Side-chain swaps in a minibinder against a lactococcin 972 family bacteriocin

Target, a Streptomyces bacteriocin of this family (possibly a single domain): MQIKRSIKLSIAAGALVAGMATPALATTIGVGGGTWDYGVSSSTVRSNYFHQTRCHGSSVEGQYYDSSGNVAANDWARASANAASFGNQAWWRNTC

Starting binder, 93 residues: EDILTVPLKDLTLEIVLKPLKKDDLKNASGAVLFFPVNVPKSPELQKLAEKRIREAFKEKYEKEGFKFLKADFEYQDTKSGSNLYFSIPVEPQ

Predicted starting complex, target first:
């Protein structure tokens, strides 16, 4: 006999409770000729993108949208927002 | 909102999808989408969930014209179970 159960998506936002470890998804990789450092935690979603030679940018969607705007070569584009309970996103671009 | 269903053995995960913003798609070179999901604290179910989530998201986003990249998974233990966090990198075409 097969029993089907649906499990709705549920996130306890990582609390600032003392002694409680909060997981983080954090990654740094090379993409588009630059370096992309992005991540999400219980409190924050972020996107940082560096490109040595191109105009570039980064952005996030969390509880609200944030964008670095256009950033000149050889500088970090940085964006961050309060993390949402679902639907967090991080973005990079190497064009303007 | 869209809901992606991911069948496991006796369970079905329902993952709520937030639509991608059109302006981000026009200007972006790439993105990662973050999804939290609660999976029972069972190594067998967690391994199955990773496999099935990867398969379902690959199928969905490739049909929508995105290049699917490898999903990354991270777990947080809680008093009531285990939260699975995963990220899906995508590139618009």
């Amino acid at each position: 006999m097969q029993i089907k159960r649906s499990i709705k998506l549920s996130i306890a936002a990582g609390a600032l409770v003392a002694g409680m470890a909060t997981p983080a998804l954090a990654t740094t990789i090379g993409v588009g000729g630059g370096t992309w450092d992005y991540g999400v935690s219980s409190s924050t979603v972020r996107s940082n993108y560096f490109h040595q030679t191109r105009c570039h940018g980064s952005s996030v969607e969390g509880q609200y949208y944030d964008s670095s705007g256009n950033v000149a070569a050889n500088d970090w584009a940085r964006a961050s927002a309060n993390a949402a309970s679902f639907g967090n996103q991080a973005w990079w671009r190497n064009t303007c | 909102e869209d809901i992606l269903t991911v069948p496991l053995k006796d369970l079905t995960l329902e993952i709520v999808l937030k639509p991608l913003k059109k302006d981000d798609l026009k200007n972006a070179s790439g993105a990662v989408l973050f999804f939290p999901v609660n999976v029972p604290k069972s190594p067998e179910l967690q391994k199955l969930a990773e496999k099935r989530i990867r398969e379902a998201f690959k199928e969905k986003y490739e049909k929508e014209g995105f290049k699917f990249l490898k999903a990354d998974f991270e777990y947080q233990d809680t008093k009531s179970g285990s939260n699975l966090y995963f990220s899906i990198p995508v590139e618009p075409q």

The binder's third strand pairs with the target through backbone hydrogen bonds to target N88, A90 and W92, laying its side chains against an aromatic-rich sheet. A neighboring binder loop meets target E61 and W91, and the second strand runs beside target I7 and K8. All structures and binding changes here are computational predictions, not measurements. Each round alters the running best, initially the starting binder, and is compared with it.

Round 1. With L to F at position 11, K to M at position 18 and L to R at position 25, predicted binding is reduced. The pose shifts, and binder residue 11 moves from target I7 to R5. Uncharged M18 still touches target G87 but loses lysine's salt bridge to E61, while arginine gives up leucine's packing on target W91. Either loss could matter, but their effects cannot be separated.

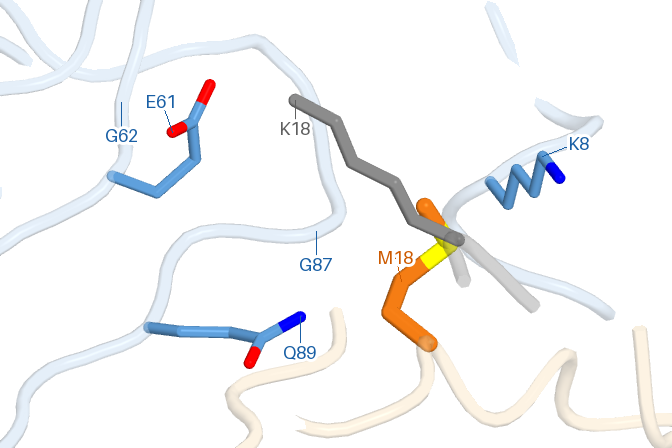
K to M at binder position 18 near target E61 and G87, with the old side chain gray, the new one orange and target residues blue. Here and below, any dashes link polar atoms that lie close in one sampled model; the text follows the consensus of the predictions, so the two can differ.

Round 2. Swapping F to T at position 34 is predicted to be deleterious. In the third strand, binder F34 covers target L25, Y38, G39, V40 and N88. The variant has no reliable placement, plausibly because threonine is too small and polar to cover this patch.

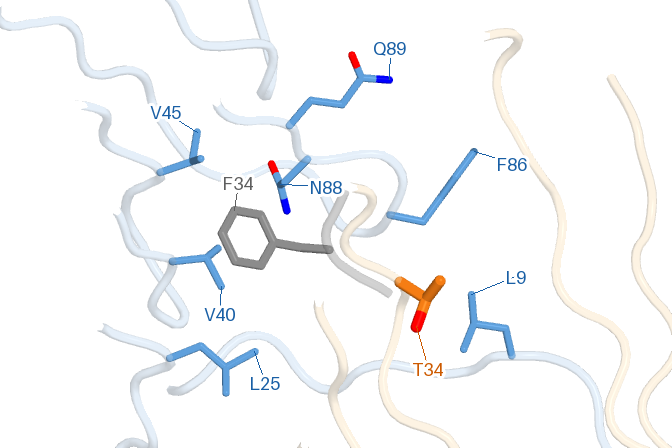
F to T at binder position 34, overlaid on the earlier pose, near target L25, V40 and N88.

Round 3. The swap F to Y at position 66 reduces predicted binding. Neither fourth-strand ring makes lasting target contact. Binder P89 gains packing on target I29 and Y38, while binder S29 loses target R93 and a hydrogen bond to the N94 backbone. Any effect of the added hydroxyl appears indirect.

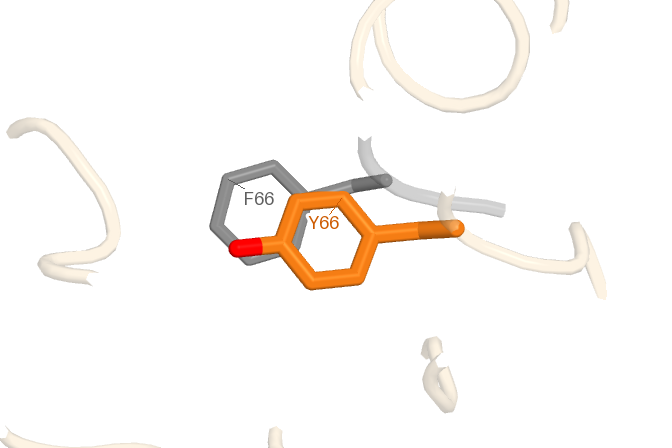
F to Y at binder position 66, with no target residue close enough to draw.

Round 4. For F to W at position 34, predicted binding is reduced. Tryptophan keeps the aromatic character, yet the complex cannot be modelled with confidence. Together with threonine, this suggests that the patch around target V40 selects for size and shape as well as hydrophobicity.

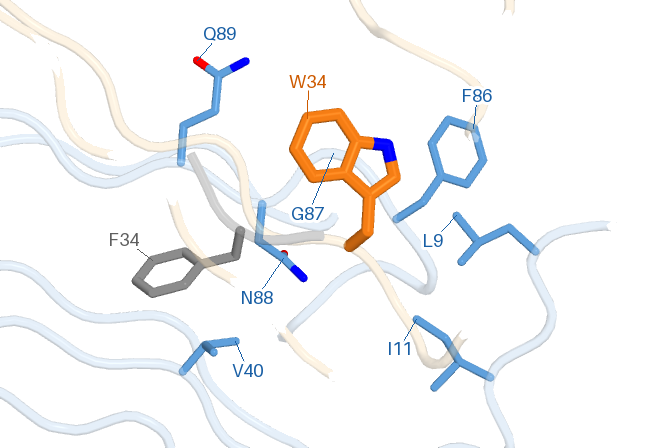
F to W at binder position 34, overlaid on the earlier pose, near target V40, F86 and N88.

Round 5. Combining E to D at position 14, L to N at position 20 and N to D at position 38 is predicted to be strongly deleterious. Previously, binder E14 formed a salt bridge with target K8, binder L20 rested on target W91, and binder N38 grazed target L9. The new pose is uncertain. A shorter acid may reach K8 poorly, and asparagine is a poor hydrophobic partner for tryptophan, but no swap is isolated.

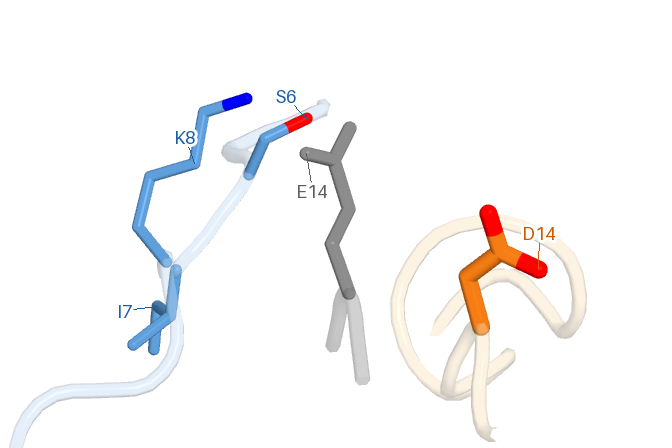
E to D at binder position 14, overlaid on the earlier pose, beside target S6, I7 and K8.

Round 6. Changing F to R at position 34 greatly reduces predicted binding. No dependable pose emerges. A flexible, charged side chain is probably ill suited to the largely nonpolar surface that phenylalanine covers.

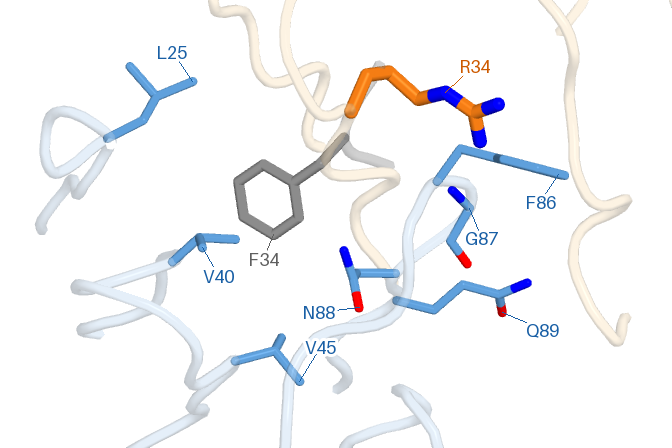
F to R at binder position 34, near target L25, V40 and V45.

Round 7. The swap D to G at position 10 is predicted to be deleterious. Binder D10, in a loop, only brushes target Q2, K4 and R5, yet the variant lacks a well-defined placement. Such light contacts explain little, although glycine may loosen the loop or forfeit a charge attraction.

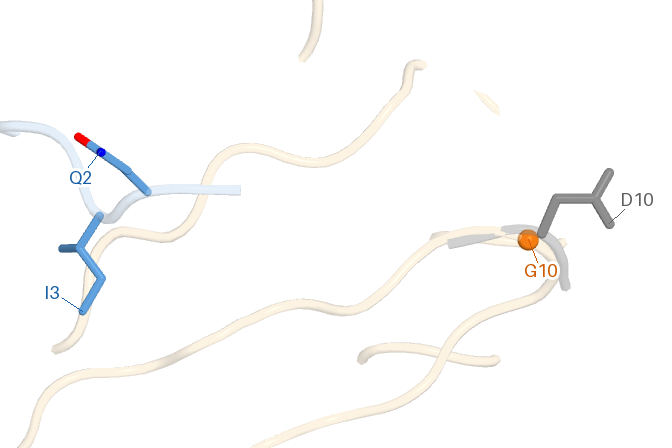
D to G at binder position 10, near target Q2 and I3.

Round 8. With D to Y at position 24, E to W at position 74 and N to I at position 83, predicted binding is reduced. Binder D24 lay against target Y65 and W91, binder E74 met target L25, and binder N83 had no persistent partner. The variant's pose is unresolved. Larger rings might crowd the interface, but the cause cannot be assigned.

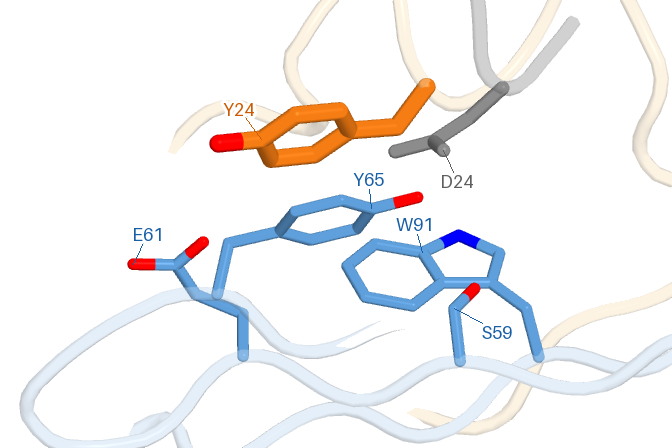
D to Y at binder position 24, near target E61, Y65 and W91.

Round 9. Swapping P to A at position 89 greatly improves predicted binding. Binder P89, in the fifth strand, had no stable target contact, and alanine only skims target W36 and Y38. The larger changes lie elsewhere: binder K70 now packs against target T27 and I29, and binder D72 hydrogen-bonds to T27. Binder V16 leaves target F86, and binder L20 and L25 leave target W91. Alanine restores the backbone NH that proline lacks, which may regularize the sheet and reseat the neighboring strand. This variant becomes the running best.

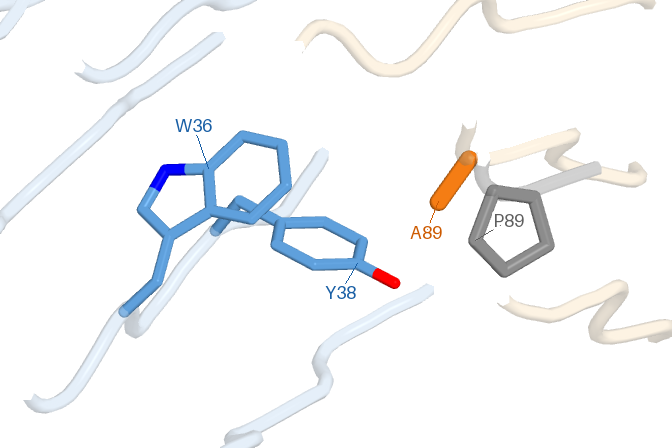
P to A at binder position 89, beside target W36 and Y38.

Round 10. A swap of K to E at position 47 is predicted to be deleterious. This helix position stays clear of the target with either charge. Binder P36 loses its packing on target F86, but the contacts do not explain how the reversal acts.

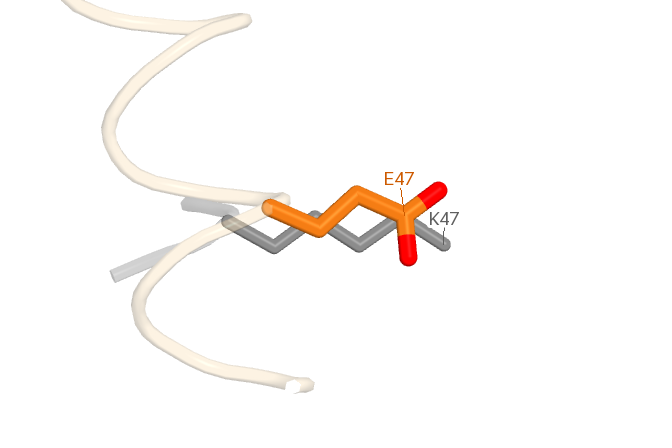
K to E at binder position 47, with no target residue in drawing range.

Round 11. Together, T to F at position 12, D to K at position 24 and V to R at position 32 greatly reduce predicted binding. Binder T12 had a backbone hydrogen bond to target I7, binder D24 touched target W91, and binder V32 sat against target W36, Y38 and A90. No trustworthy pose remains. A long, charged arginine within the paired strand is a plausible cause, though the other swaps may contribute.

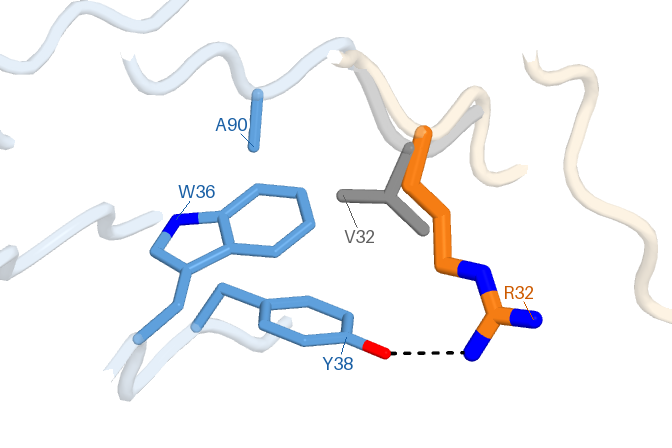
V to R at binder position 32, facing target W36, Y38 and A90.

Round 12. The combination of A to Y at position 31, F to H at position 34 and K to Y at position 70 is predicted to be strongly deleterious. Binder Y31 still meets target W91. Binder H34 keeps the backbone bond to target N88, but of phenylalanine's broad footprint it packs only on V40. Binder Y70 loses target T27 and scarcely reaches I29. Binder S29 also loses its bond to the target N94 backbone, and binder P36 leaves target F86. The smaller, more polar histidine fits the pattern at position 34 but is not tested alone.

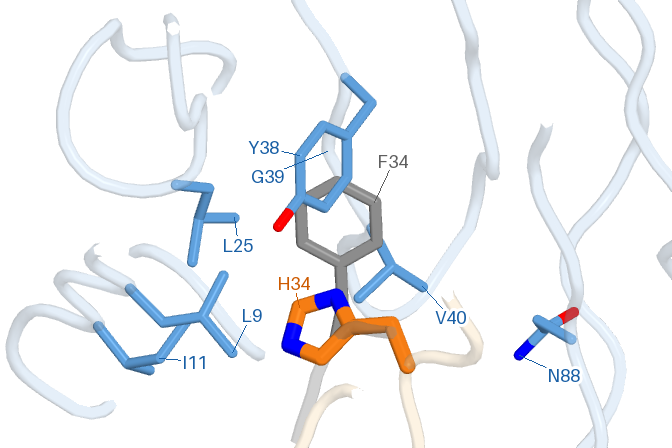
F to H at binder position 34, near target Y38, V40 and N88.

Round 13. For S to I at position 29, predicted binding is greatly reduced. At the start of the third strand, isoleucine retains the backbone bond and packing with target W92, but serine's hydrogen bonds to target N94 disappear, probably because the hydroxyl is gone. Binder P19 gains a hydrogen bond to target Q89, while binder F34 loses Q89 and binder P36 loses target F86.

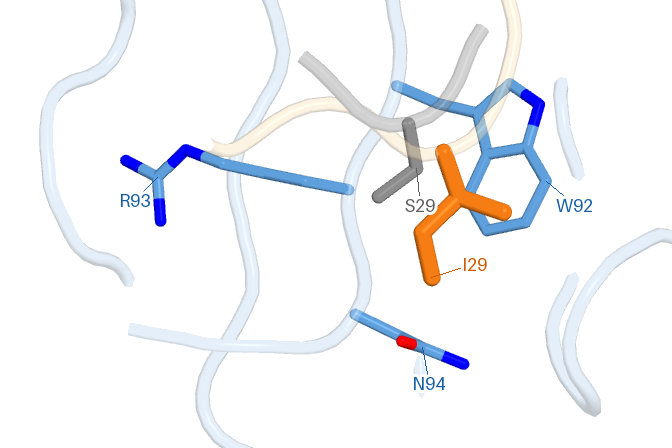
S to I at binder position 29, beside target W92, R93 and N94.

Round 14. Changing L to F at position 13 is predicted to be strongly deleterious. Neither second-strand residue holds a target contact. Binder K21 gains a salt bridge to target E61, and binder P36 loses target F86. These changes hardly explain so large an effect; the ring may disturb the binder's own packing.

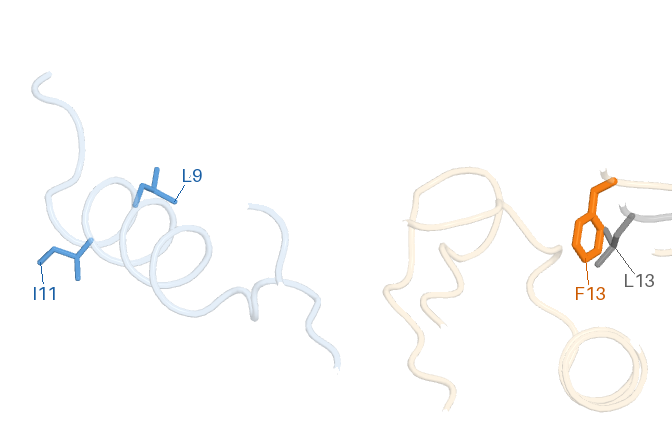
L to F at binder position 13, near target L9 and I11.

Round 15. With A to G at position 28, predicted binding is improved. This binder loop residue trades packing on target W91 for a backbone hydrogen bond to target N94. Binder V16 regains target F86, while binder S29 gives up target W92 and its bond to the N94 backbone. Glycine probably permits a backbone conformation that a side chain disfavors. The swap is carried into the running best.

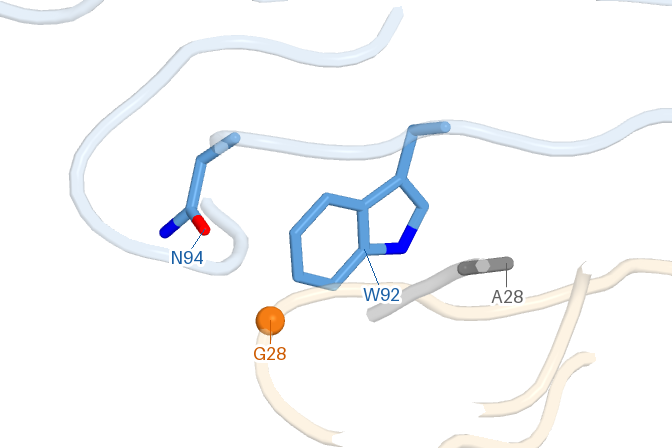
A to G at binder position 28, with the old binder overlaid on the new pose, near target W92 and N94.

Round 16. Swapping G to R at position 28 reduces predicted binding. Arginine packs on target W91, as alanine did, and its backbone no longer bonds to target N94. Binder S29 recovers its earlier contacts, but binder V16 and K18 leave target F86, and K18 also leaves G87. The glycine arrangement appears preferable to renewed packing on W91.

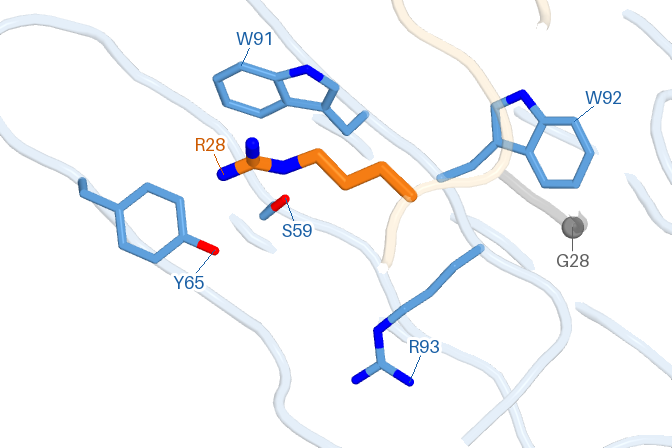
G to R at binder position 28, with the old binder overlaid on the new pose, near target Y65 and W91.

Round 17. The swap G to V at position 28 is predicted to be strongly deleterious. Packing on target W91 again replaces the bond to target N94. Binder S29 returns to target W92 and binder F34 to target L25, while binder K18 loses target F86. Branching close to the backbone may restrict the loop even more than alanine or arginine does.

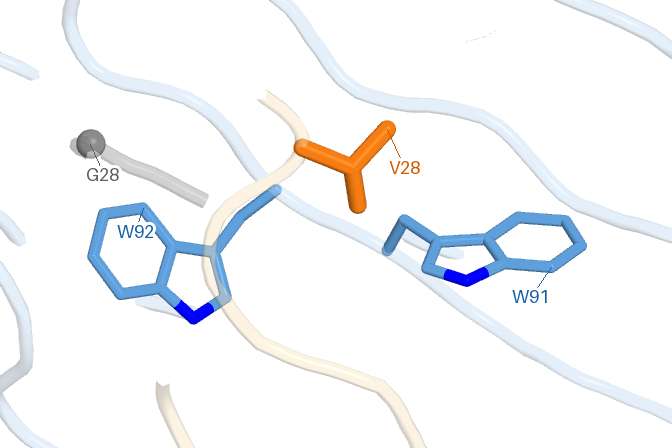
G to V at binder position 28, with the old binder overlaid on the new pose, beside target W91 and W92.

Round 18. Combining V to K at position 16, K to P at position 26 and V to A at position 32 is predicted to be beneficial. Binder K16 keeps the packing on target F86, presumably through its hydrocarbon stem. Position 26 remains off the target, where proline may stiffen the loop. Binder A32 stops packing on target A90 but keeps the backbone bond to it and still touches target W36 and Y38. Binder E14 gains a hydrogen bond and packing with target S10, binder F34 gains target A90, and binder P36 loses target I11. The smaller residue 32 may let the strands settle closer, but the gain belongs to the swaps jointly, and all enter the running best.

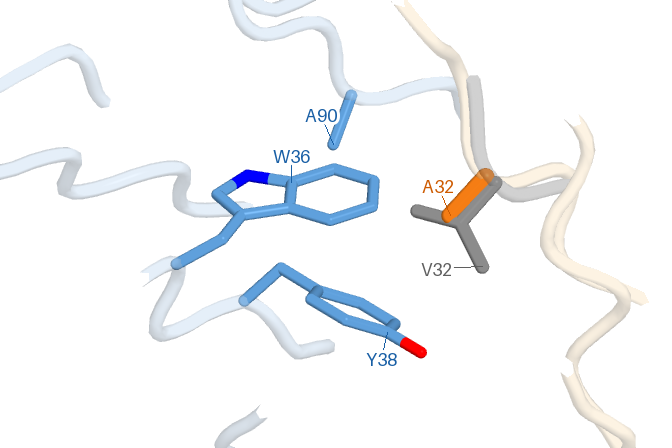
V to A at binder position 32, facing target W36, Y38 and A90.

The best design overall carries K16, P26, G28, A32 and A89. Its predicted binding is greatly improved over the start, and its interface is modelled with confidence.

Final binder: EDILTVPLKDLTLEIKLKPLKKDDLPNGSGAALFFPVNVPKSPELQKLAEKRIREAFKEKYEKEGFKFLKADFEYQDTKSGSNLYFSIAVEPQ

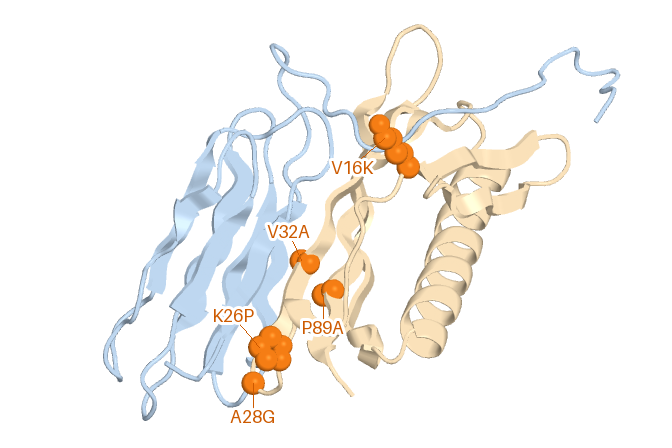
The final complex, with the target pale blue, the binder pale orange and side chains that differ from the start as orange spheres.

The predictions favor a binder that pairs a strand with the target's edge, with the backbones of binder positions 34, 32, 30 and 28 bonding to target N88, A90, W92 and N94, respectively. Phenylalanine at binder position 34 is the preferred cover for the patch around target Y38, V40 and V45; smaller, larger and charged replacements all fare worse. Leading into that strand, glycine is favored at 28 and serine over isoleucine at 29. A small nonpolar residue suits 32, opposite target W36 and Y38, although the evidence there comes from combined swaps.

On the flanks, the models favor alanine over proline at binder position 89, with binder K70 and D72 reaching target T27. Binder K16 and K18 lie against target F86, binder P36 and V37 meet the target loop from I11 to L16, and binder Y85 covers target L16, P23 and L25, though the value of each of these contacts is not tested separately. The predictions argue against adding bulk or charge to the paired strand, and against assuming that positions with little or no target contact are free to change: swaps at binder positions 10, 13, 47 and 66 each reduce predicted binding.